The binder covers a mostly helical surface of holo-[acyl-carrier-protein] synthase from Gordonia, where aromatic and aliphatic side chains lie among charged ones, with a strand and a loop also contributing.

Target sequence: MRISVGCDLIDVADVAESIDTFGDRYLHRVYTEQEVAACEGSAFAERLAARFAAKEAVIKALGMVDVPTPLREIEVVSRAGVPSVVLSGGVARWADACGWSGSSVSLSHTGSQAMAVVMGFVRE

The binder is a nanobody, with this starting sequence: EVQLVESGGGLVQAGGSLRLFCAASGFTFSTSLMAWLRQAPGKRREWVALISHDGSAEYADSVKDRFTISRDNAKNTVSLQMNSLKPEDTAIYFCARFLHFILLLWGQGTQVTVSS

Folding the sequences together gives this model.
Amino acid sequence: MRISVGCDLIDVADVAESIDTFGDRYLHRVYTEQEVAACEGSAFAERLAARFAAKEAVIKALGMVDVPTPLREIEVVSRAGVPSVVLSGGVARWADACGWSGSSVSLSHTGSQAMAVVMGFVRE
Amino acid sequence: EVQLVESGGGLVQAGGSLRLFCAASGFTFSTSLMAWLRQAPGKRREWVALISHDGSAEYADSVKDRFTISRDNAKNTVSLQMNSLKPEDTAIYFCARFLHFILLLWGQGTQVTVSS
Repeated sequence: MRISVGCDLIDVADVAESIDTFGDRYLHRVYTEQEVAACEGSAFAERLAARFAAKEAVIKALGMVDVPTPLREIEVVSRAGVPSVVLSGGVARWADACGWSGSSVSLSHTGSQAMAVVMGFVRE
Repeated sequence: EVQLVESGGGLVQAGGSLRLFCAASGFTFSTSLMAWLRQAPGKRREWVALISHDGSAEYADSVKDRFTISRDNAKNTVSLQMNSLKPEDTAIYFCARFLHFILLLWGQGTQVTVSS
């Protein structure tokens, strides 16, 4: 088994600006309905920024940096407070082609920055 | 060195037309989502038009069918053709660069004033 790693750090203000400027157009293009619902409440922009960072970290770990990638196909789900990544569509097919058998994700944020680290488990 | 420079603003009578230009430098223009935003006095900044790397365009309802966004990837420029201008279109217009709908850069802006 081989490990593929990706990491991303983003300013929360950038996500907040996109929400303010584009509203539902931004939210619907980047996140699933479940992701938005999971972030509603306090720290909305911070929690969305962390999920955005997770999507970028997945793209880096898969080597898709120059490929237009539908970010909704990279979903961060939470069960009992533990985040995980679920891939769908073209991203899932790309991950299968790379030999990804699973992944692990960790998210973190402050009031000003959010980050994610993703580890893909690659068969061989 | 990374810059967006807007031009083409000015004073125009209602019903008139203007064409705005944005010159981009210092980044990979051909893969960027580009947009025009505007801000009227005392109001929030709002988006006006978007254009994807492949030339597909989207418009705010208030300007649809009156404004046309276009890009020239060879010259690293974005333009906004504004027809049938109304006093409500009076604003500072900004060229902006986005990656996955995250604002990366915007310019100083160019003033458009539409008199009745």

Residues are numbered sequentially along each chain, not by an antibody scheme. All structures and outcomes are computed rather than measured, with each effect judged by comparing predicted interfaces. Each variant is made from the best design so far, called the parent.

## Variant 1: F101L and I102V

In the binder's CDR3, F101 lies against target F22, R25, Y26 and R29 and makes a backbone hydrogen bond to S18. Its neighbour I102 touches target I10, D14, V15, Y26 and F52. What happens when F101L and I102V shrink both?

Predicted stability is about the same, and the parent stays. L101 has no lasting contact, while V102 keeps target D14, Y26 and F52. The contacts do not explain why these losses are tolerated.

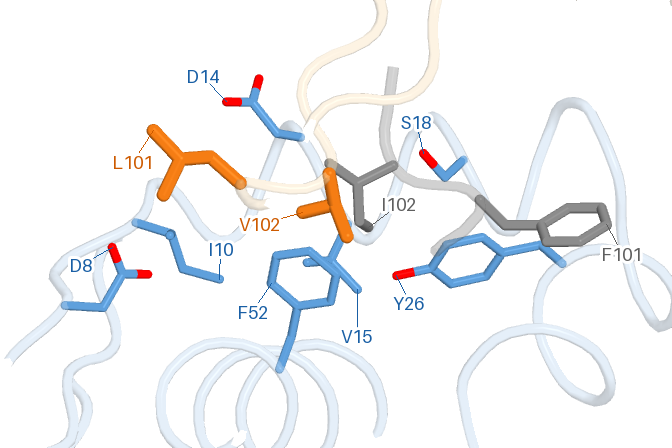
F101L and I102V near target D14, Y26 and F52, with the old binder laid onto the new pose, old side chains gray, new ones orange and target residues blue. Only one of the repeated predictions is pictured each time, with dashes for its possible hydrogen bonds; only those that persist from model to model count as bonds in the text.

## Variant 2: E58D

Binder E58, in CDR2, forms salt bridges with target R25 and R29. Does it matter that E58D carries the same charge on a shorter side chain?

The swap is predicted to destabilize the complex and is dropped. No reliable pose emerges, so the new contacts are unknown. Aspartate may simply be too short to serve both arginines.

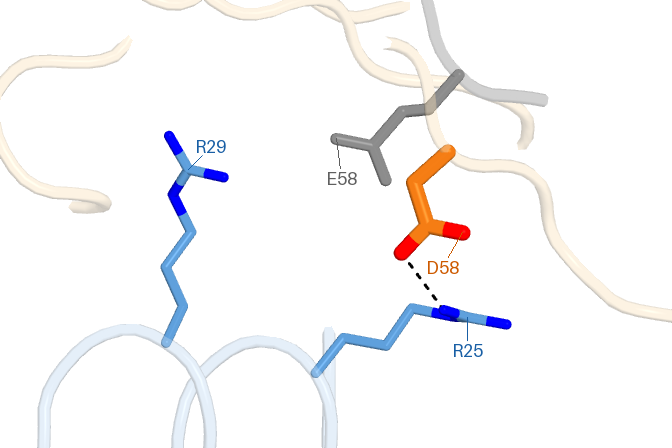
E58D with target R25 and R29.

## Variant 3: H100I

H100 in CDR3 rests on target F52 and L71 and hydrogen-bonds to E56. How does the nonpolar swap H100I fare?

It is predicted to destabilize the complex, so histidine stays. The binder's placement is too uncertain to read contacts from, but an isoleucine side chain cannot hydrogen-bond to target E56, which is a plausible cost.

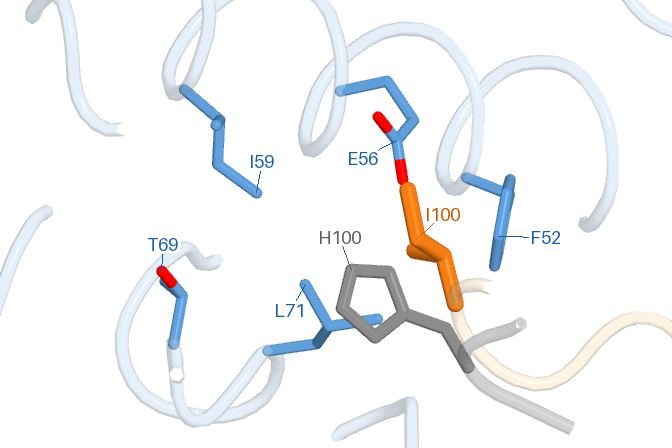
H100I with target F52, E56 and L71.

## Variant 4: L33M

L33, in CDR1, has no consistent contact with the target. What comes of L33M?

This swap is predicted to stabilize the complex, and the variant becomes the parent. M33 has no consistent contact either, so the contacts leave the gain unexplained. Flexible, unbranched methionine might settle more easily among the binder's own loops.

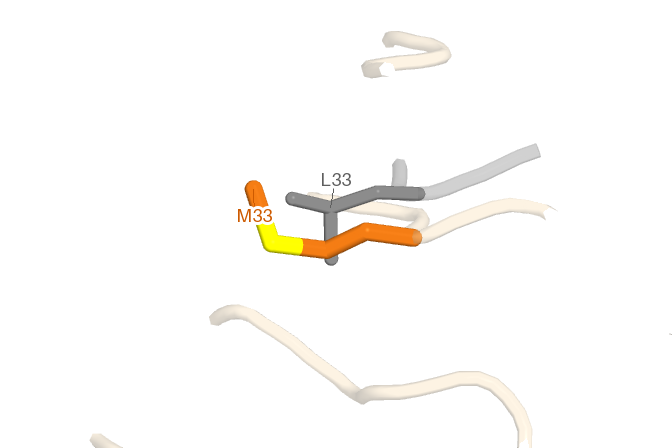
L33M, with no target residue close enough to draw.

## Variant 5: H100R and L103S

In this parent's CDR3, H100 touches target F52, T69 and L71, while L103 only grazes target S18. What is the effect of H100R with L103S?

Together they are predicted to destabilize the complex, and neither is kept. R100 forms a salt bridge with target E56 and lies against F52, I59 and L71. Binder S103 brushes target D14, E17 and S18. Fitting a long, charged side chain among nonpolar groups may cost more than the bridge returns, though either swap could be responsible.

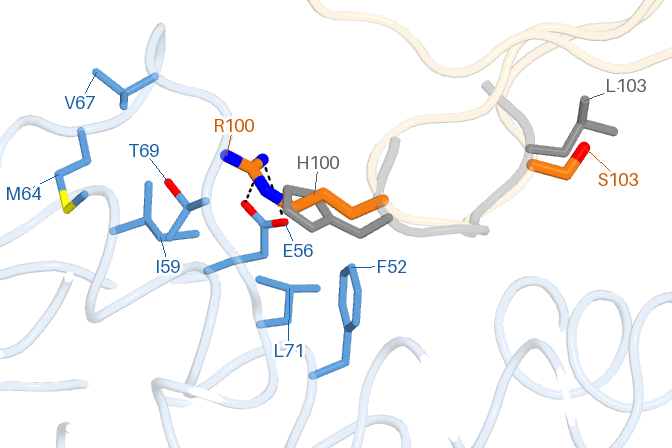
H100R and L103S, with target residues including F52, E56, I59 and L71.

## Variant 6: S52E and F101W

Binder S52, in CDR2, has no regular target partner. Binder F101 sits against target F22, R25, Y26 and R29, with a backbone hydrogen bond to S18. What do S52E and F101W do together?

The pair is predicted to stabilize the complex, and both are carried forward. E52 forms a salt bridge with target R29, while W101 keeps the old contacts and adds target V30. Binder H100 also regains its hydrogen bond to target E56. The larger ring probably fills the patch more fully, and the acid complements an arginine, but neither swap is tested alone.

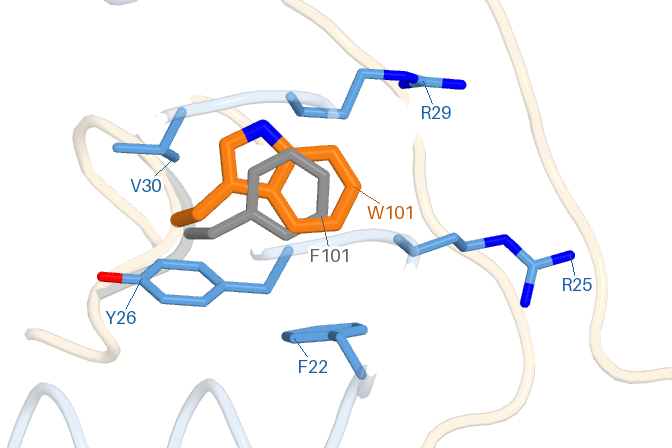
F101W with target F22, R25, Y26, R29 and V30.

## Variant 7: I102P and L103R

In CDR3, I102 now touches target I10, D14, V15 and F52, and L103 skims target E17 and S18. How does the complex respond to I102P and L103R?

The swaps are predicted to destabilize it and are discarded. P102 keeps those contacts and adds target Y26. R103 forms salt bridges with target D8 and E56, hydrogen-bonds to the L9 backbone and touches I10 and F52.

Elsewhere, binder M33 meets target R29 and binder H100 presses on target E56, but binder E58 loses its bridge to R29. The backbone hydrogen bond from W101 to target S18 gives way to a different bond with that serine. Proline's rigidity or arginine's reach may disturb an arrangement worth more than the added contacts.

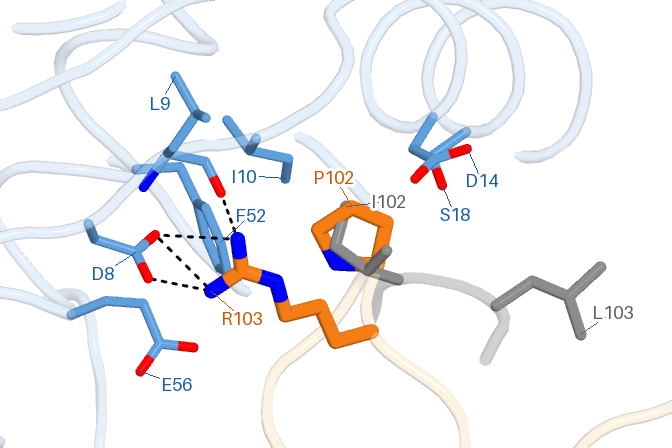
I102P and L103R with target D8, L9, I10, F52 and E56.

## Variant 8: T31Y

T31 in CDR1 touches P68 in a target loop. What follows from the bulkier T31Y?

Predicted stability hardly moves, and threonine is retained. Y31 lies against target D66 and P68 and hydrogen-bonds to the D66 backbone. These contacts may do little more than replace interactions with water.

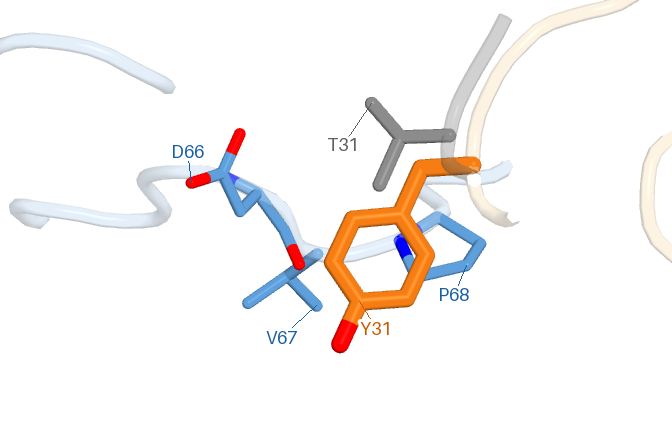
T31Y beside target D66, V67 and P68.

## Variant 9: L50A and F98Y

L50 in CDR2 and F98 in CDR3 both lean on target F22. What if L50A trims one while F98Y adds a hydroxyl to the other?

The combination is predicted to be roughly neutral, leaving the parent in place. A50 loses contact, Y98 stays on target F22, and binder M33 joins it there. Binder Y59 gains a backbone hydrogen bond to target R25, while W101 loses its packing against that arginine. Gains and losses may be cancelling.

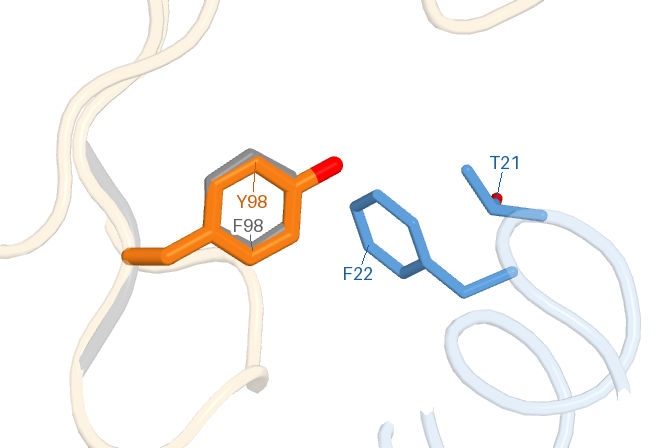
F98Y with target T21 and F22.

## Variant 10: Y59I

Y59 in CDR2 makes only glancing contact with target R25. Does Y59I change anything?

The modelled complex is about as stable as before, and the swap is not adopted. I59 has no persistent target contact, which suggests that the tyrosine's light touch contributes little.

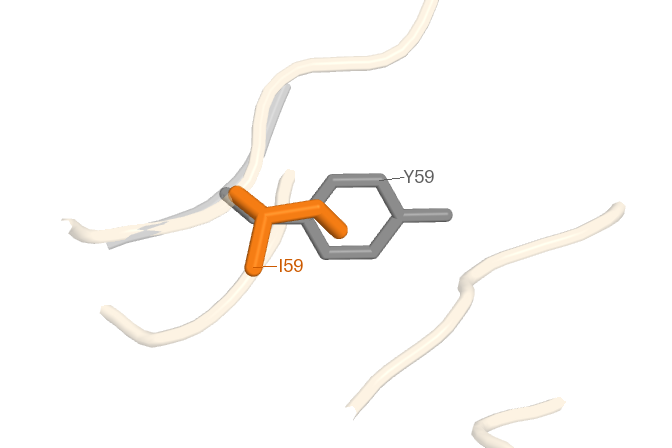
Y59I, with no target residue near enough to show.

## Variant 11: H53G

H53 in CDR2 rests against target P68. What happens when H53G removes the side chain?

No appreciable change in stability is predicted, and the parent stands. G53 makes no regular contact, binder L50 leaves target F22, and binder E52 loses its bridge to target R29. These contacts appear dispensable in this setting.

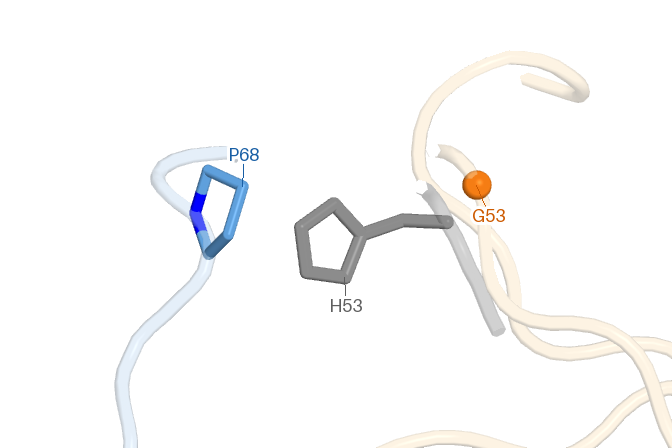
H53G beside target P68.

## Variant 12: M33W and H53F

M33 in CDR1 just reaches target F22, and H53 in CDR2 sits on target P68. How do the aromatic swaps M33W and H53F fare?

They are predicted to destabilize the complex greatly and are rejected. W33 lies against target R29, while F53 keeps the contact with P68. A bulky ring may crowd an arginine that binder E52, E58 and W101 already engage, although a cost from F53 cannot be excluded.

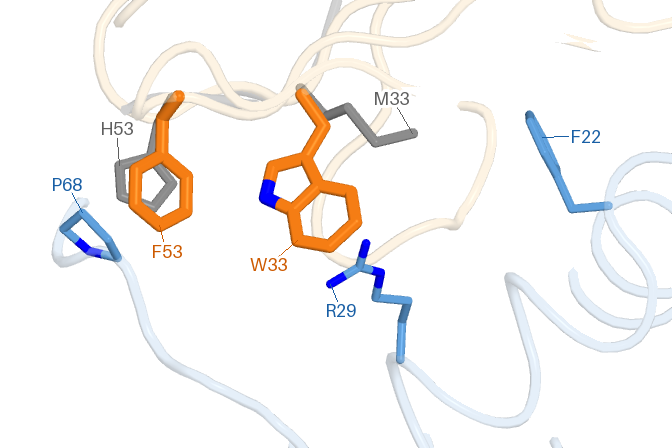
M33W and H53F with target F22, R29 and P68.

## Variant 13: F98Y

The parent still has F98 in CDR3, against target F22. What does F98Y do by itself?

Alone, it is predicted to stabilize the complex, and it joins the parent. Y98 touches the same target residue, so the contacts offer no clear reason. Since variant 9 differs only by L50A and is neutral, trimming that leucine appears to offset the tyrosine's benefit.

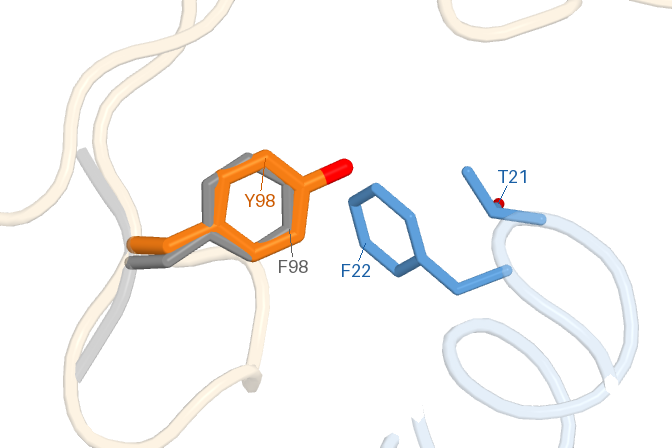
F98Y next to target T21 and F22.

## Variant 14: E52D

Binder E52 in CDR2 forms a salt bridge with target R29. What results from shortening it with E52D?

The prediction is essentially unchanged, and glutamate stays. D52 has no sustained target contact, so, as in variant 11, the bridge seems to matter little. This hints that F101W supplies more of the gain in variant 6, without proving it.

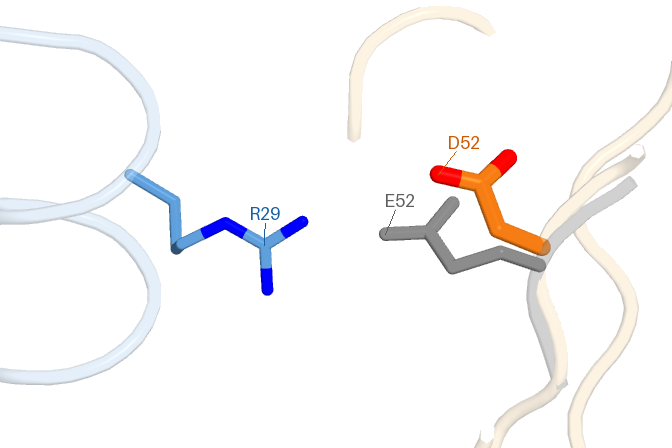
E52D with target R29.

## Variant 15: L103N and L104K

In CDR3, L103 lightly touches target E17 and S18, and L104 has no settled target contact. What do the polar swaps L103N and L104K bring?

They are predicted to stabilize the complex, and both pass into the parent. N103 grazes target E17, K104 finds no regular partner, and the binder's framework residue R45 loses its salt bridge to E17. The contacts do not account for the gain; polar side chains may suit these apparently exposed positions better than leucines.

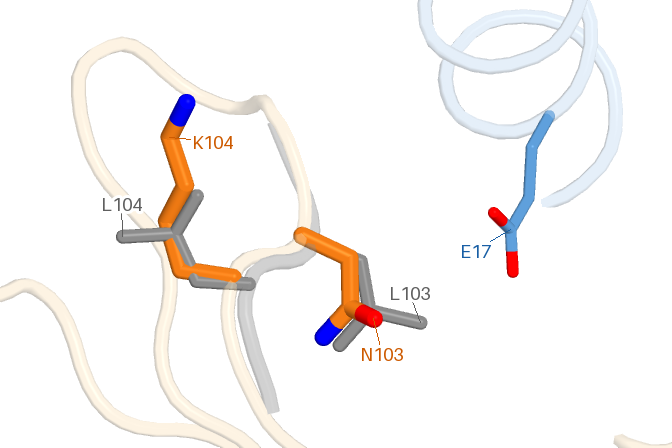
L103N and L104K with target E17.

## Variant 16: Y98W and W101V

In CDR3, Y98 touches target F22, while W101 spans target F22, R25, Y26, R29 and V30 and makes a backbone hydrogen bond to S18. What happens when Y98W and W101V relocate the tryptophan?

A large destabilization is predicted, and the parent is kept. The pose shifts, with W98 against target F22, Y26 and R29 and V101 scarcely reaching target F52. Binder T28, L37 and R45 gain contacts with target D66, F22 and E17, respectively. However, binder E58 loses its bridge to target R29, and H100 comes off target F52 and L71. Covering the aromatic patch from position 98 probably pulls other anchors out of register.

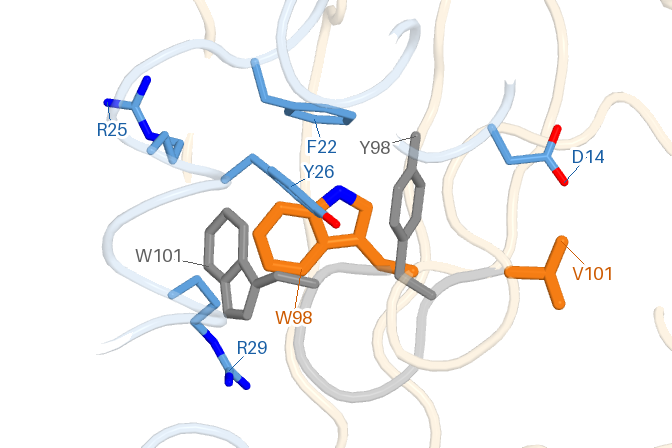
Y98W and W101V with target F22, R25, Y26 and R29, the old binder laid onto the new pose.

## Variant 17: E58D and H100I

E58 in CDR2 pairs with target R25 and R29. H100 in CDR3 touches target F52 and L71 and hydrogen-bonds to E56. How do E58D and H100I behave together in this parent?

The two are predicted to destabilize the complex severely, and neither is retained. D58 bridges only to target R25, and I100 keeps target F52 and L71 without the hydrogen bond. Binder M33 gains packing on target F22. The missing polar links are the likely cost, consistent with variants 2 and 3.

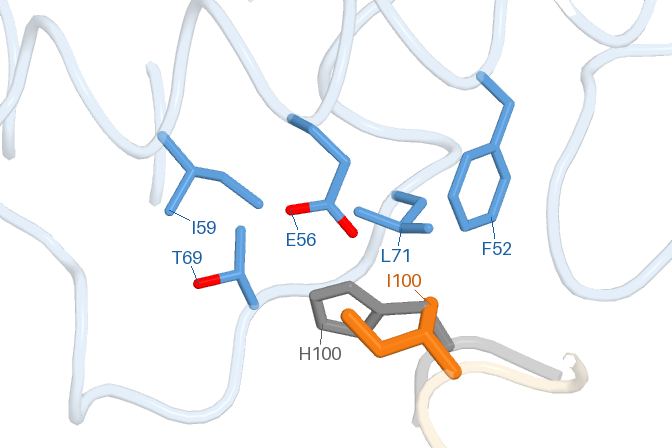
H100I among target F52, E56, I59, T69 and L71.

## What the predictions favor

The best design is variant 15, which carries L33M, S52E, F98Y, F101W, L103N and L104K. Its interface is confidently modelled, and its complex is predicted to be far more stable than the starting one.

Final sequence: EVQLVESGGGLVQAGGSLRLFCAASGFTFSTSMMAWLRQAPGKRREWVALIEHDGSAEYADSVKDRFTISRDNAKNTVSLQMNSLKPEDTAIYFCARYLHWINKLWGQGTQVTVSS

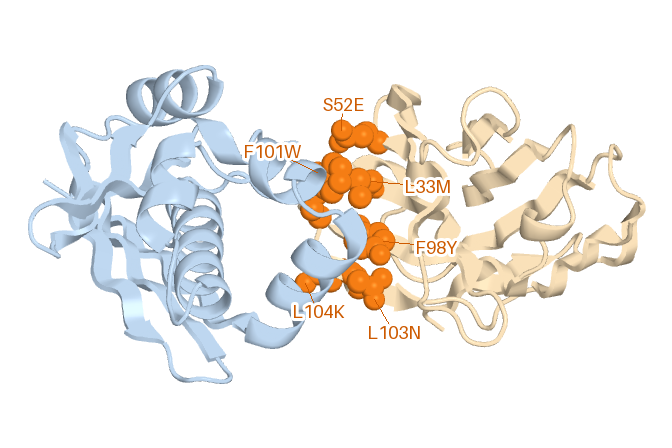
The whole final complex, with the target pale blue, the binder pale orange and side chains that differ from the start as orange spheres.

The predictions favor aromatic cover for the helical patch around target F22 and Y26, with tryptophan at binder position 101 and tyrosine at 98, supported by L50. They also favor precisely matched polar groups: glutamate at 58, long enough to reach target R25 and R29, and histidine at 100, which touches target F52 and L71 while hydrogen-bonding to E56. Binder I102 supplies nonpolar contact with target I10, V15 and F52. In the framework, W47 lies on target T21, F22 and R25, and R44 pairs with target D20, though neither is tested by a swap.

Around this core, the predictions prefer methionine at binder position 33 and the polar pair N103 and K104, and are indifferent to the single swaps tried at 31, 52, 53 and 59. They argue against shortening E58 or making H100 aliphatic, and against the pairs H100R with L103S, I102P with L103R, M33W with H53F, and Y98W with W101V. On this surface, extra contacts are not expected to help when they displace those made by binder E58, H100 and W101.